Substitutions in a minibinder against a HicB-like antitoxin

Target, a HicB-like antitoxin domain-containing protein: MNMVKHFKMVIEKHSDGYIAYPIGIVGAVVGQGESYEKALSDVKSALNCYVEIFRQDILEHISPVEVFIAETGVTV

Starting design, an 82-residue minibinder: SREAIRMALKNLLRFLDYGFGPDPKFEKVRTYDAGMAALDRIEAEVDEIFERFEPEDPELLALRERVLEAVAEGRERVEAAR

Predicted starting complex, target first:
């Protein structure tokens, strides 16, 4: 039976390129690229490799219902 | 497969560089406890790969050593930042 499991990804733009990583995956899964799309493609490839090795951990993974990005300030 | 293991080890090296390298990009290693826990998990993943698949390929064994060396270097940086 085919099952597609969905993952929420964070893509960050840094001065030297983009990095991407899934939310809630405890293993080391990261992608990089010159663009949003390339970093996303790369992290998908890394995740496929992780699934091949750690399939059971991926099957047991529970994604958050929603994720929010917020900014708050504190005096330092 | 051998290719999946090779790529997983290379991915661990990238993660170690981004989280624990000299110019880290990840915010999730800001505390001593979080940093050490992440390094412990990486070491456990490497151990599991080599226990389960027992690869004898010299390239994979060399990649394992590179990952473990990077973990050790990461521990030193986390300790120094405490």
């Amino acid at each position: 039976m085919n099952m597609v499991k969905h993952f929420k990804m964070v893509i960050e733009k840094h001065s030297d390129g983009y990095i991407a990583y899934p939310i809630g995956i405890v293993g080391a899964v990261v992608g990089q690229g010159e663009s949003y799309e390339k970093a996303l493609s790369d992290v998908k490839s890394a995740l496929n490799c992780y699934v091949e090795i750690f399939r059971q951990d991926i099957l047991e993974h529970i994604s958050p219902v929603e994720v929010f990005i917020a900014e708050t300030g504190v005096t330092v | 497969s051998r290719e999946a293991i090779r790529m997983a080890l290379k991915n661990l090296l990238r993660f170690l560089d981004y989280g624990f390298g000299p110019d880290p990009k990840f915010e999730k290693v800001r505390t001593y406890d979080a940093g050490m826990a992440a390094l412990d998990r990486i070491e456990a993943e490497v151990d599991e790969i080599f226990e389960r698949f027992e690869p004898e390929d010299p390239e994979l064994l060399a990649l394992r050593e590179r990952v473990l060396e990077a973990v050790a270097e990461g521990r030193e940086r986390v300790e120094a930042a405490r």

The site runs from a target strand bearing Ile19 and Tyr21, across a largely apolar loop from Ile25 to Val30, to a helical stretch with Asp42, Ala46, Cys49 and Ile53, followed by Phe54. The binder meets it with its first two helices and the loop between them. Every structure and outcome here is a model's prediction, not a laboratory measurement. Each candidate is made from the running best, initially the starting design, and compared with it.

1. M7I+R14E changes the binder's first helix, where Met7 rests on target Cys49, and Arg14 forms a salt bridge with target Asp42 and a hydrogen bond to the Val30 backbone. Following these substitutions, the binder is predicted to bind more weakly, and both are dropped. The model cannot place this candidate reliably. Glutamate may be repelled by Asp42, but its effect cannot be separated from that of M7I.

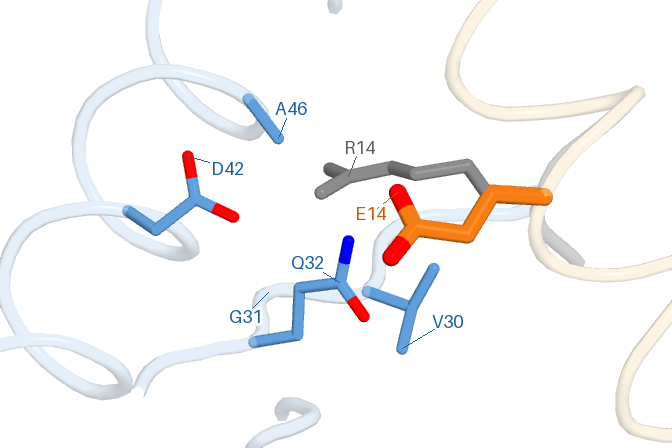
R14E is overlaid on the earlier design's pose, with the old side chain gray, the new one orange, and target Val30, Gln32, Asp42 and their neighbors blue. These views use one predicted model apiece and draw its polar contacts as dashes; only those that persist from model to model count as bonds in the text.

2. K25Q+R41Y replaces binder Lys25, a loop residue paired with target Asp16, and Arg41, which lies on target Val26 from the second helix. According to the structural model, the pair decreases binding, so it is set aside. No dependable arrangement of the complex emerges. Neutral glutamine cannot keep the salt bridge, which is one possible cost, though the rigid tyrosine ring could also be responsible.

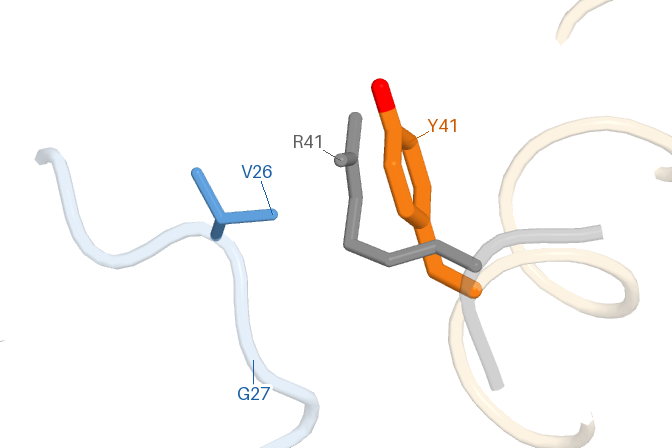
R41Y is shown with target Val26 and Gly27.

3. R14H+F15M alters binder Arg14, the partner of target Val30 and Asp42, and its neighbor Phe15, which covers target Ala28 and Val30. When these are introduced, the modelled complex is weaker, and the starting design stays. The new contacts are too uncertain to read. Histidine is shorter than arginine and mostly uncharged, while methionine lacks a broad ring to lay over the target loop, and either change might matter.

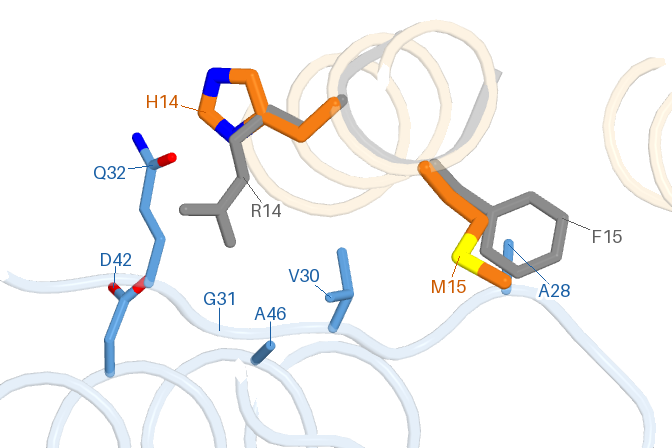
R14H+F15M is shown with target Ala28, Val30, Gln32 and Asp42.

4. S1V+F15M combines the same replacement of Phe15 with one at binder Ser1, which hydrogen-bonds to target Glu52. The prediction classifies this candidate as affinity-reducing, and it is not kept. Its position on the target is again unresolved. Two weaker candidates now share F15M, which suggests that the aromatic ring is useful, although neither tests it alone.

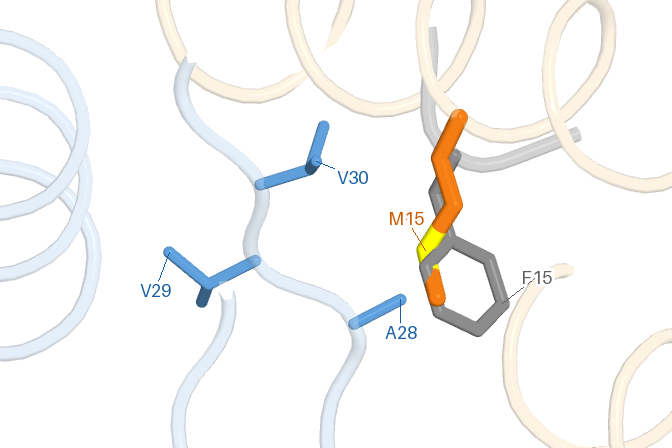
F15M is shown beside target Ala28, Val29 and Val30.

5. R14N changes only the binder arginine that engages target Val30 and Asp42. Predicted binding is about on par with that of the running best, which stays in place. Asn14 merely grazes Val30. Binder Asn11 gains contact with target Ala46, while binder Ser1 loses a hydrogen bond to target Glu52 and Ala4 no longer lies against it. The Asp42 salt bridge thus appears dispensable, so its loss alone probably does not explain candidates 1 and 3.

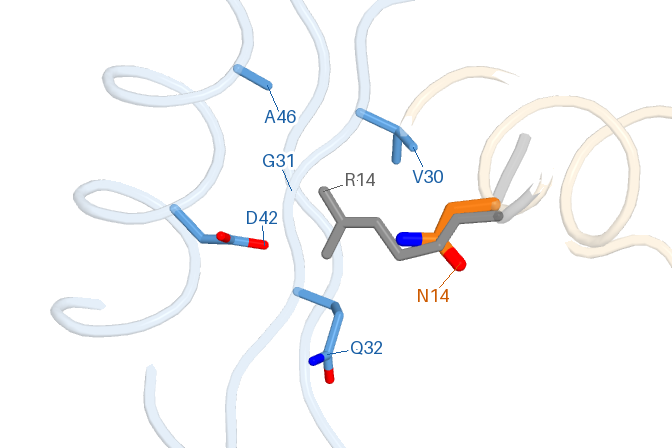
R14N is shown with target Val30, Gln32, Asp42 and Ala46.

6. P22G replaces a binder loop proline that has no persistent contact with the target. Following P22G, the binder is expected to bind more weakly, and proline is retained. The model finds no trustworthy placement, and direct contacts do not explain the result. Proline restricts the backbone whereas glycine frees it, so the loop may lose a shape that supports the interface.

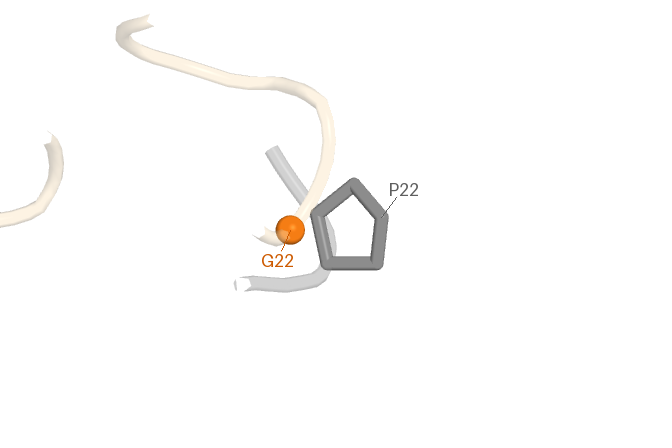
P22G is shown with no target residue close enough to draw.

7. N11F puts a ring on the binder's first helix, where Asn11 only brushes target Val30 and Ala46. According to the model, it leaves binding essentially unaffected, and it is not adopted. Phe11 settles against target Ser45, Ala46 and Cys49. Binder Phe15 and Glu45 also reach target Val29 and Tyr50, respectively, while binder Ser1 loses a hydrogen bond to Glu52. There is evidently room for the ring, but the added contacts bring no clear benefit.

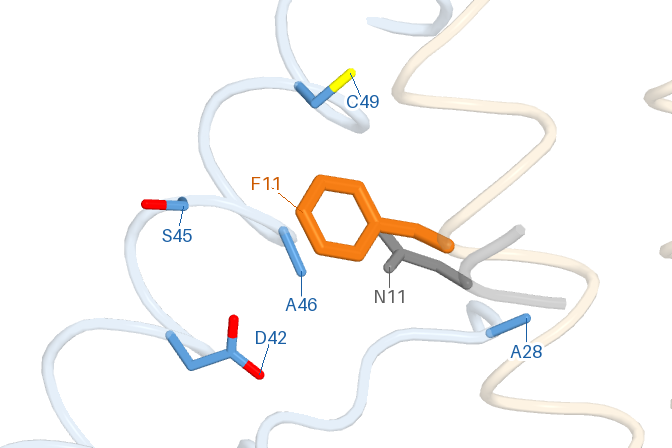
N11F is shown with target Ala28, Ser45, Ala46 and Cys49.

8. Y18L+F26L replaces two binder aromatics. Tyr18, on the first helix, contacts target Ile19 and Val30 and hydrogen-bonds to Gln32, while Phe26, in the loop, also leans on Ile19. When both leucines are introduced, the predicted complex is far tighter, and this becomes the running best. Leu18 keeps the Ile19 and Val30 contacts without the hydrogen bond, and Leu26 only skims Ile19, Tyr21 and Val30. Binder Asn11 meets target Ala46, and binder Asp23 comes near the like-charged target Asp16. Smaller apolar side chains may let the binder seat more comfortably, but neither substitution can be credited alone.

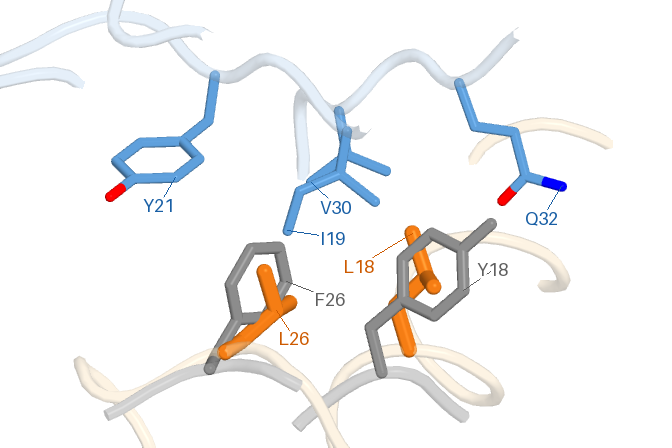
Y18L+F26L is shown with target Ile19, Tyr21, Val30 and Gln32.

9. I5E+A8V changes two residues of the binder's first helix, both in marginal contact with target Ile53. The computed classification is affinity-enhancing, and both are carried forward. Glu5 remains peripheral, whereas Val8 presses on target Cys49. Binder Ala4 gains Cys49 and Ile53, binder Asn11 trades its Ala46 contact for a hydrogen bond to the Val30 backbone, and binder Ile49 loses Ile53. Valine plausibly fills space against the target helix, though Glu5 may contribute too.

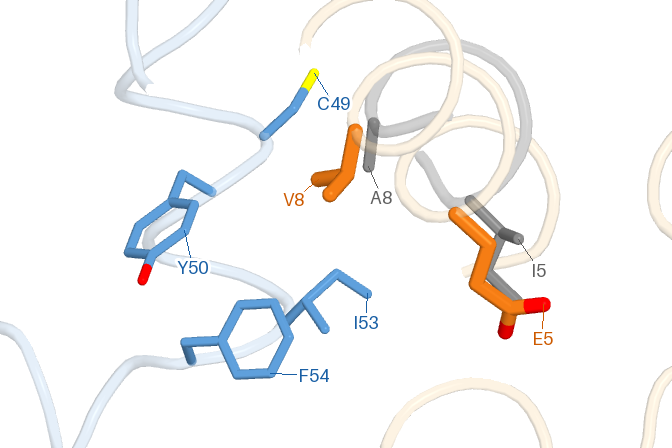
I5E+A8V is shown with target Cys49, Tyr50, Ile53 and Phe54.

10. E5L+L26P replaces binder Glu5, at the fringe of target Ile53, and Leu26, which now rests on target Val30. Modelled binding is worse than that of the running best, and the pair is dropped. Yet Leu5 contacts Ile53, Pro26 contacts target Ile19 and Tyr21, and binder Glu27 and Lys28 reach target Glu12 and Tyr21, respectively. These gains do not explain the decline. Proline may force an unfavorable loop shape.

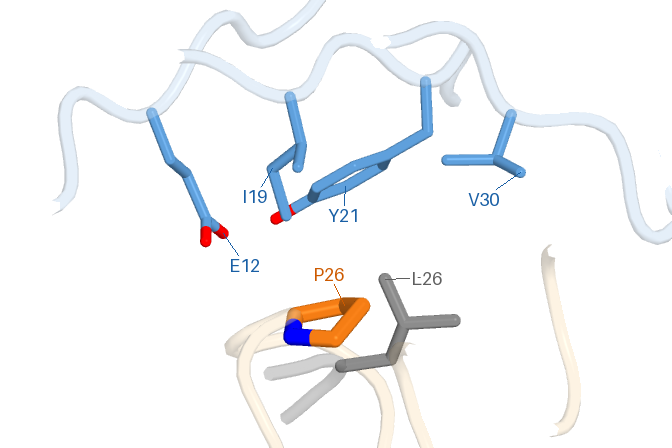
L26P is shown with target Glu12, Ile19, Tyr21 and Val30.

11. L12M changes a first-helix leucine that scarcely reaches target Ala28 in the running best. Following L12M, the binder is predicted to bind more strongly, and this candidate takes over. Met12 lies against Ala28, probably because its longer, unbranched side chain spans the gap better. Binder Asn11 returns from Val30 to Ala46, and binder Arg41 gains a salt bridge to target Asp57, although binder Glu45 also approaches that negative charge. Here the gain belongs to a single substitution.

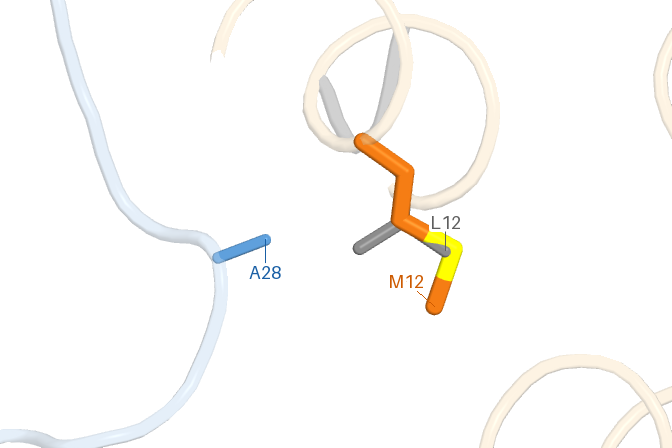
L12M is shown beside target Ala28.

12. M7H+N11L alters binder Met7 and Asn11, which sit on target Cys49 and Ala46, respectively. According to the model, the pair greatly decreases binding, and it is discarded. Both new residues keep those partners, while binder Ala4 loses Cys49 and binder Lys28 gains target Tyr21. Such modest shifts hardly account for so large a drop. Since position 11 tolerates phenylalanine in an earlier background, the polar histidine on an apolar patch is the likelier cause, but it is not tested alone.

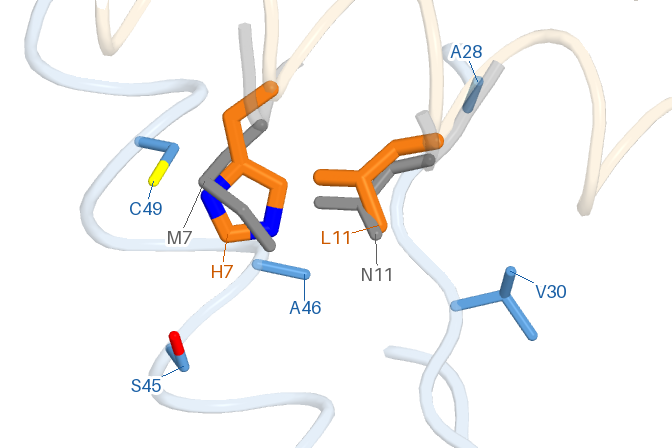
M7H+N11L is shown with target Ala28, Val30, Ala46 and Cys49.

13. E5A+L26F changes binder Glu5, lightly touching target Ile53, and Leu26, lightly touching target Ile19, Tyr21 and Val30. When these are introduced, the computed complex is weaker, so neither is kept. Ala5 stays marginal, Phe26 makes fuller contact with those same target residues, and binder Arg41 hydrogen-bonds to target Tyr50. Together with candidates 8 and 10, this suggests that leucine suits position 26 despite its lighter contact, though each comparison includes another substitution.

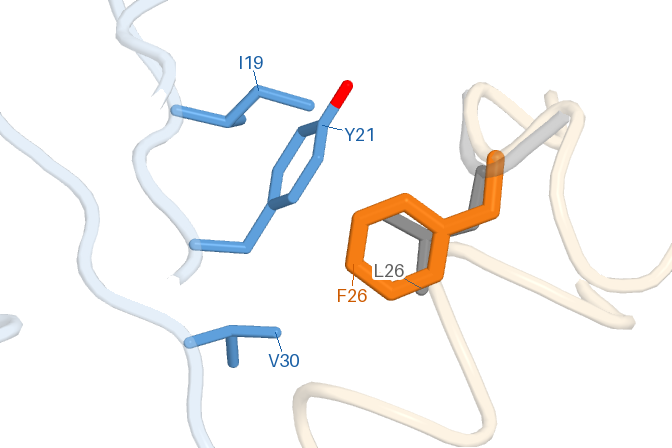
L26F is shown with target Ile19, Tyr21 and Val30.

14. R2L+E5I replaces binder Arg2, which has no lasting target partner, and Glu5, at the edge of target Ile53. Expected binding is roughly level with that of the running best, which is retained. Leu2 stays clear of the target and Ile5 only grazes Ile53, while binder Arg41 again bonds to target Tyr50. Restoring isoleucine at little apparent cost points toward A8V as the more useful part of candidate 9.

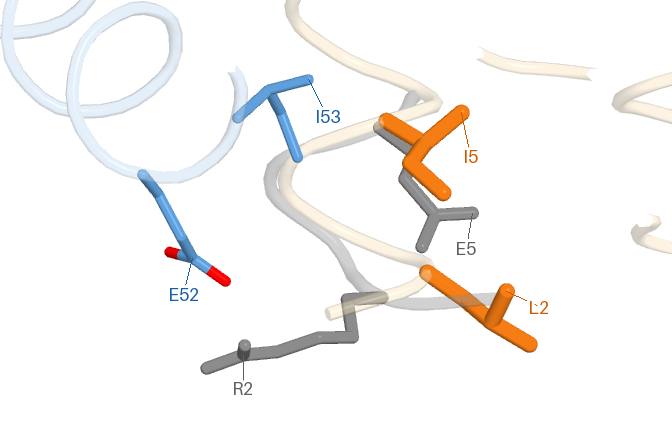
R2L+E5I is shown with target Glu52 and Ile53.

15. A4K+E45L changes binder Ala4, against target Cys49, Glu52 and Ile53, and second-helix Glu45, which hydrogen-bonds to target Tyr50, contacts Phe54 and lies near Asp57. The candidate is predicted to be approximately affinity-neutral and is not adopted. Lys4 keeps alanine's partners, while Leu45 keeps only Phe54. Binder Arg14 loses contacts with target Val30 and Gln32, as binder Glu5, Phe15 and Lys28 gain others. Relief of repulsion from Asp57 may offset the lost hydrogen bonds.

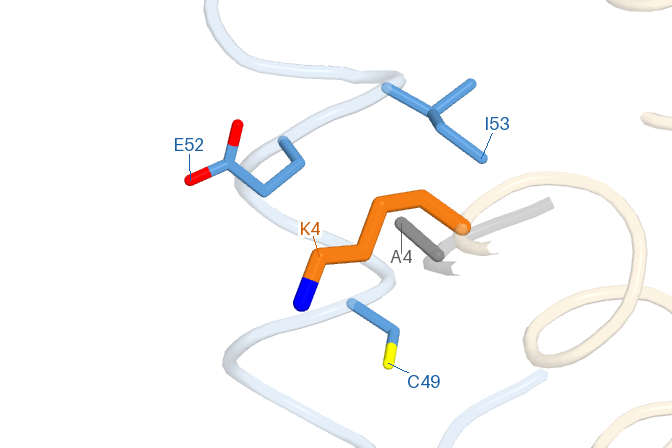
A4K is shown with target Cys49, Glu52 and Ile53.

16. I42W+E45R alters the binder's second helix, where Ile42 rests on target Ala28 and Glu45 meets target Tyr50 and Phe54. Following these substitutions, the binder is predicted to bind far more weakly, and both are rejected. Trp42 covers target Gly27 and Ala28, and Arg45 keeps the Tyr50 hydrogen bond while adding a salt bridge to target Asp57. However, binder Phe15 loses Ala28, binder Asn11 shifts from Ala46 to Ala28, and binder Arg14 no longer lies against target Gln32. The bulky tryptophan may disturb the first helix's fit, though arginine could share the blame.

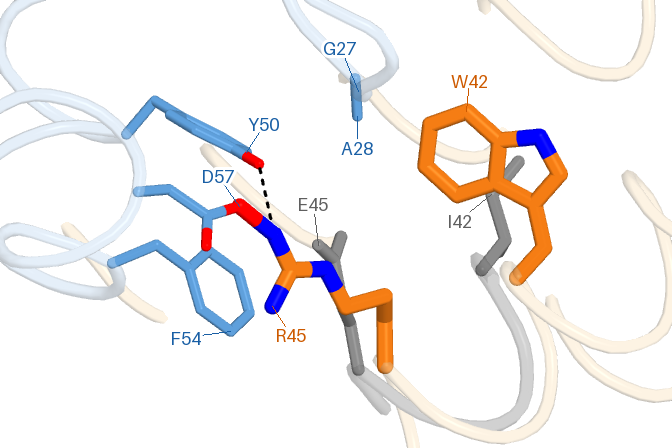
I42W+E45R is shown with target Gly27, Ala28, Tyr50, Phe54 and Asp57.

17. R2D+E59D changes binder Arg2, near the amino terminus, and Glu59, on the third helix, neither of which consistently touches the target. According to the model, binding is about unaffected, and the running best stands. Neither aspartate picks up a steady contact, as expected for positions outside the interface.

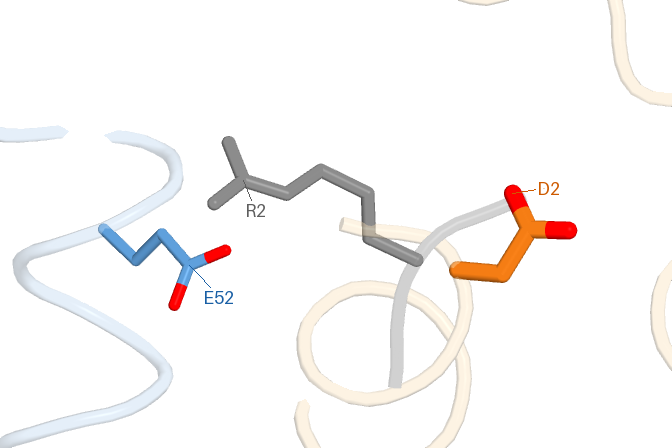
R2D is shown with target Glu52.

The overall best is candidate 11, which carries I5E+A8V+L12M+Y18L+F26L and is predicted to bind far better than the starting design.

Its sequence: SREAERMVLKNMLRFLDLGFGPDPKLEKVRTYDAGMAALDRIEAEVDEIFERFEPEDPELLALRERVLEAVAEGRERVEAAR

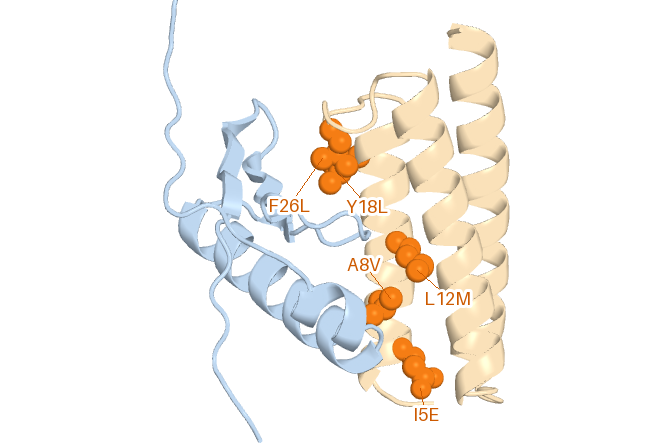
The whole final complex is shown with the target pale blue, the binder pale orange, and the side chains that differ from the start as orange spheres.

The predictions favor a binder with a mostly apolar face made of moderately sized side chains. On its first helix, Ala4, Met7 and Val8 cover the target helix around Cys49 and Ile53, flexible Met12 and aromatic Phe15 meet target Ala28, and Leu18 lies across target Ile19 and Val30. Leucines at binder positions 18 and 26 are strongly preferred, as a pair, to the original aromatics. On the second helix, Ile42 contacts target Ala28, while Ile49 and Phe53, neither varied here, flank target Ile53.

Salt bridges join binder Lys25, Arg14 and Arg41 to target Asp16, Asp42 and Asp57, respectively, although Arg14 appears replaceable by asparagine in the starting design. Binder positions 2 and 59 seem permissive. The predictions argue against glycine at binder position 22 and, on evidence from paired substitutions only, against replacing Met7 or Phe15, placing proline or phenylalanine at 26, or introducing K25Q+R41Y or I42W+E45R. Extra contacts or a new salt bridge do not by themselves ensure better predicted binding, which seems to depend more on side chains fitting without displacing their neighbors.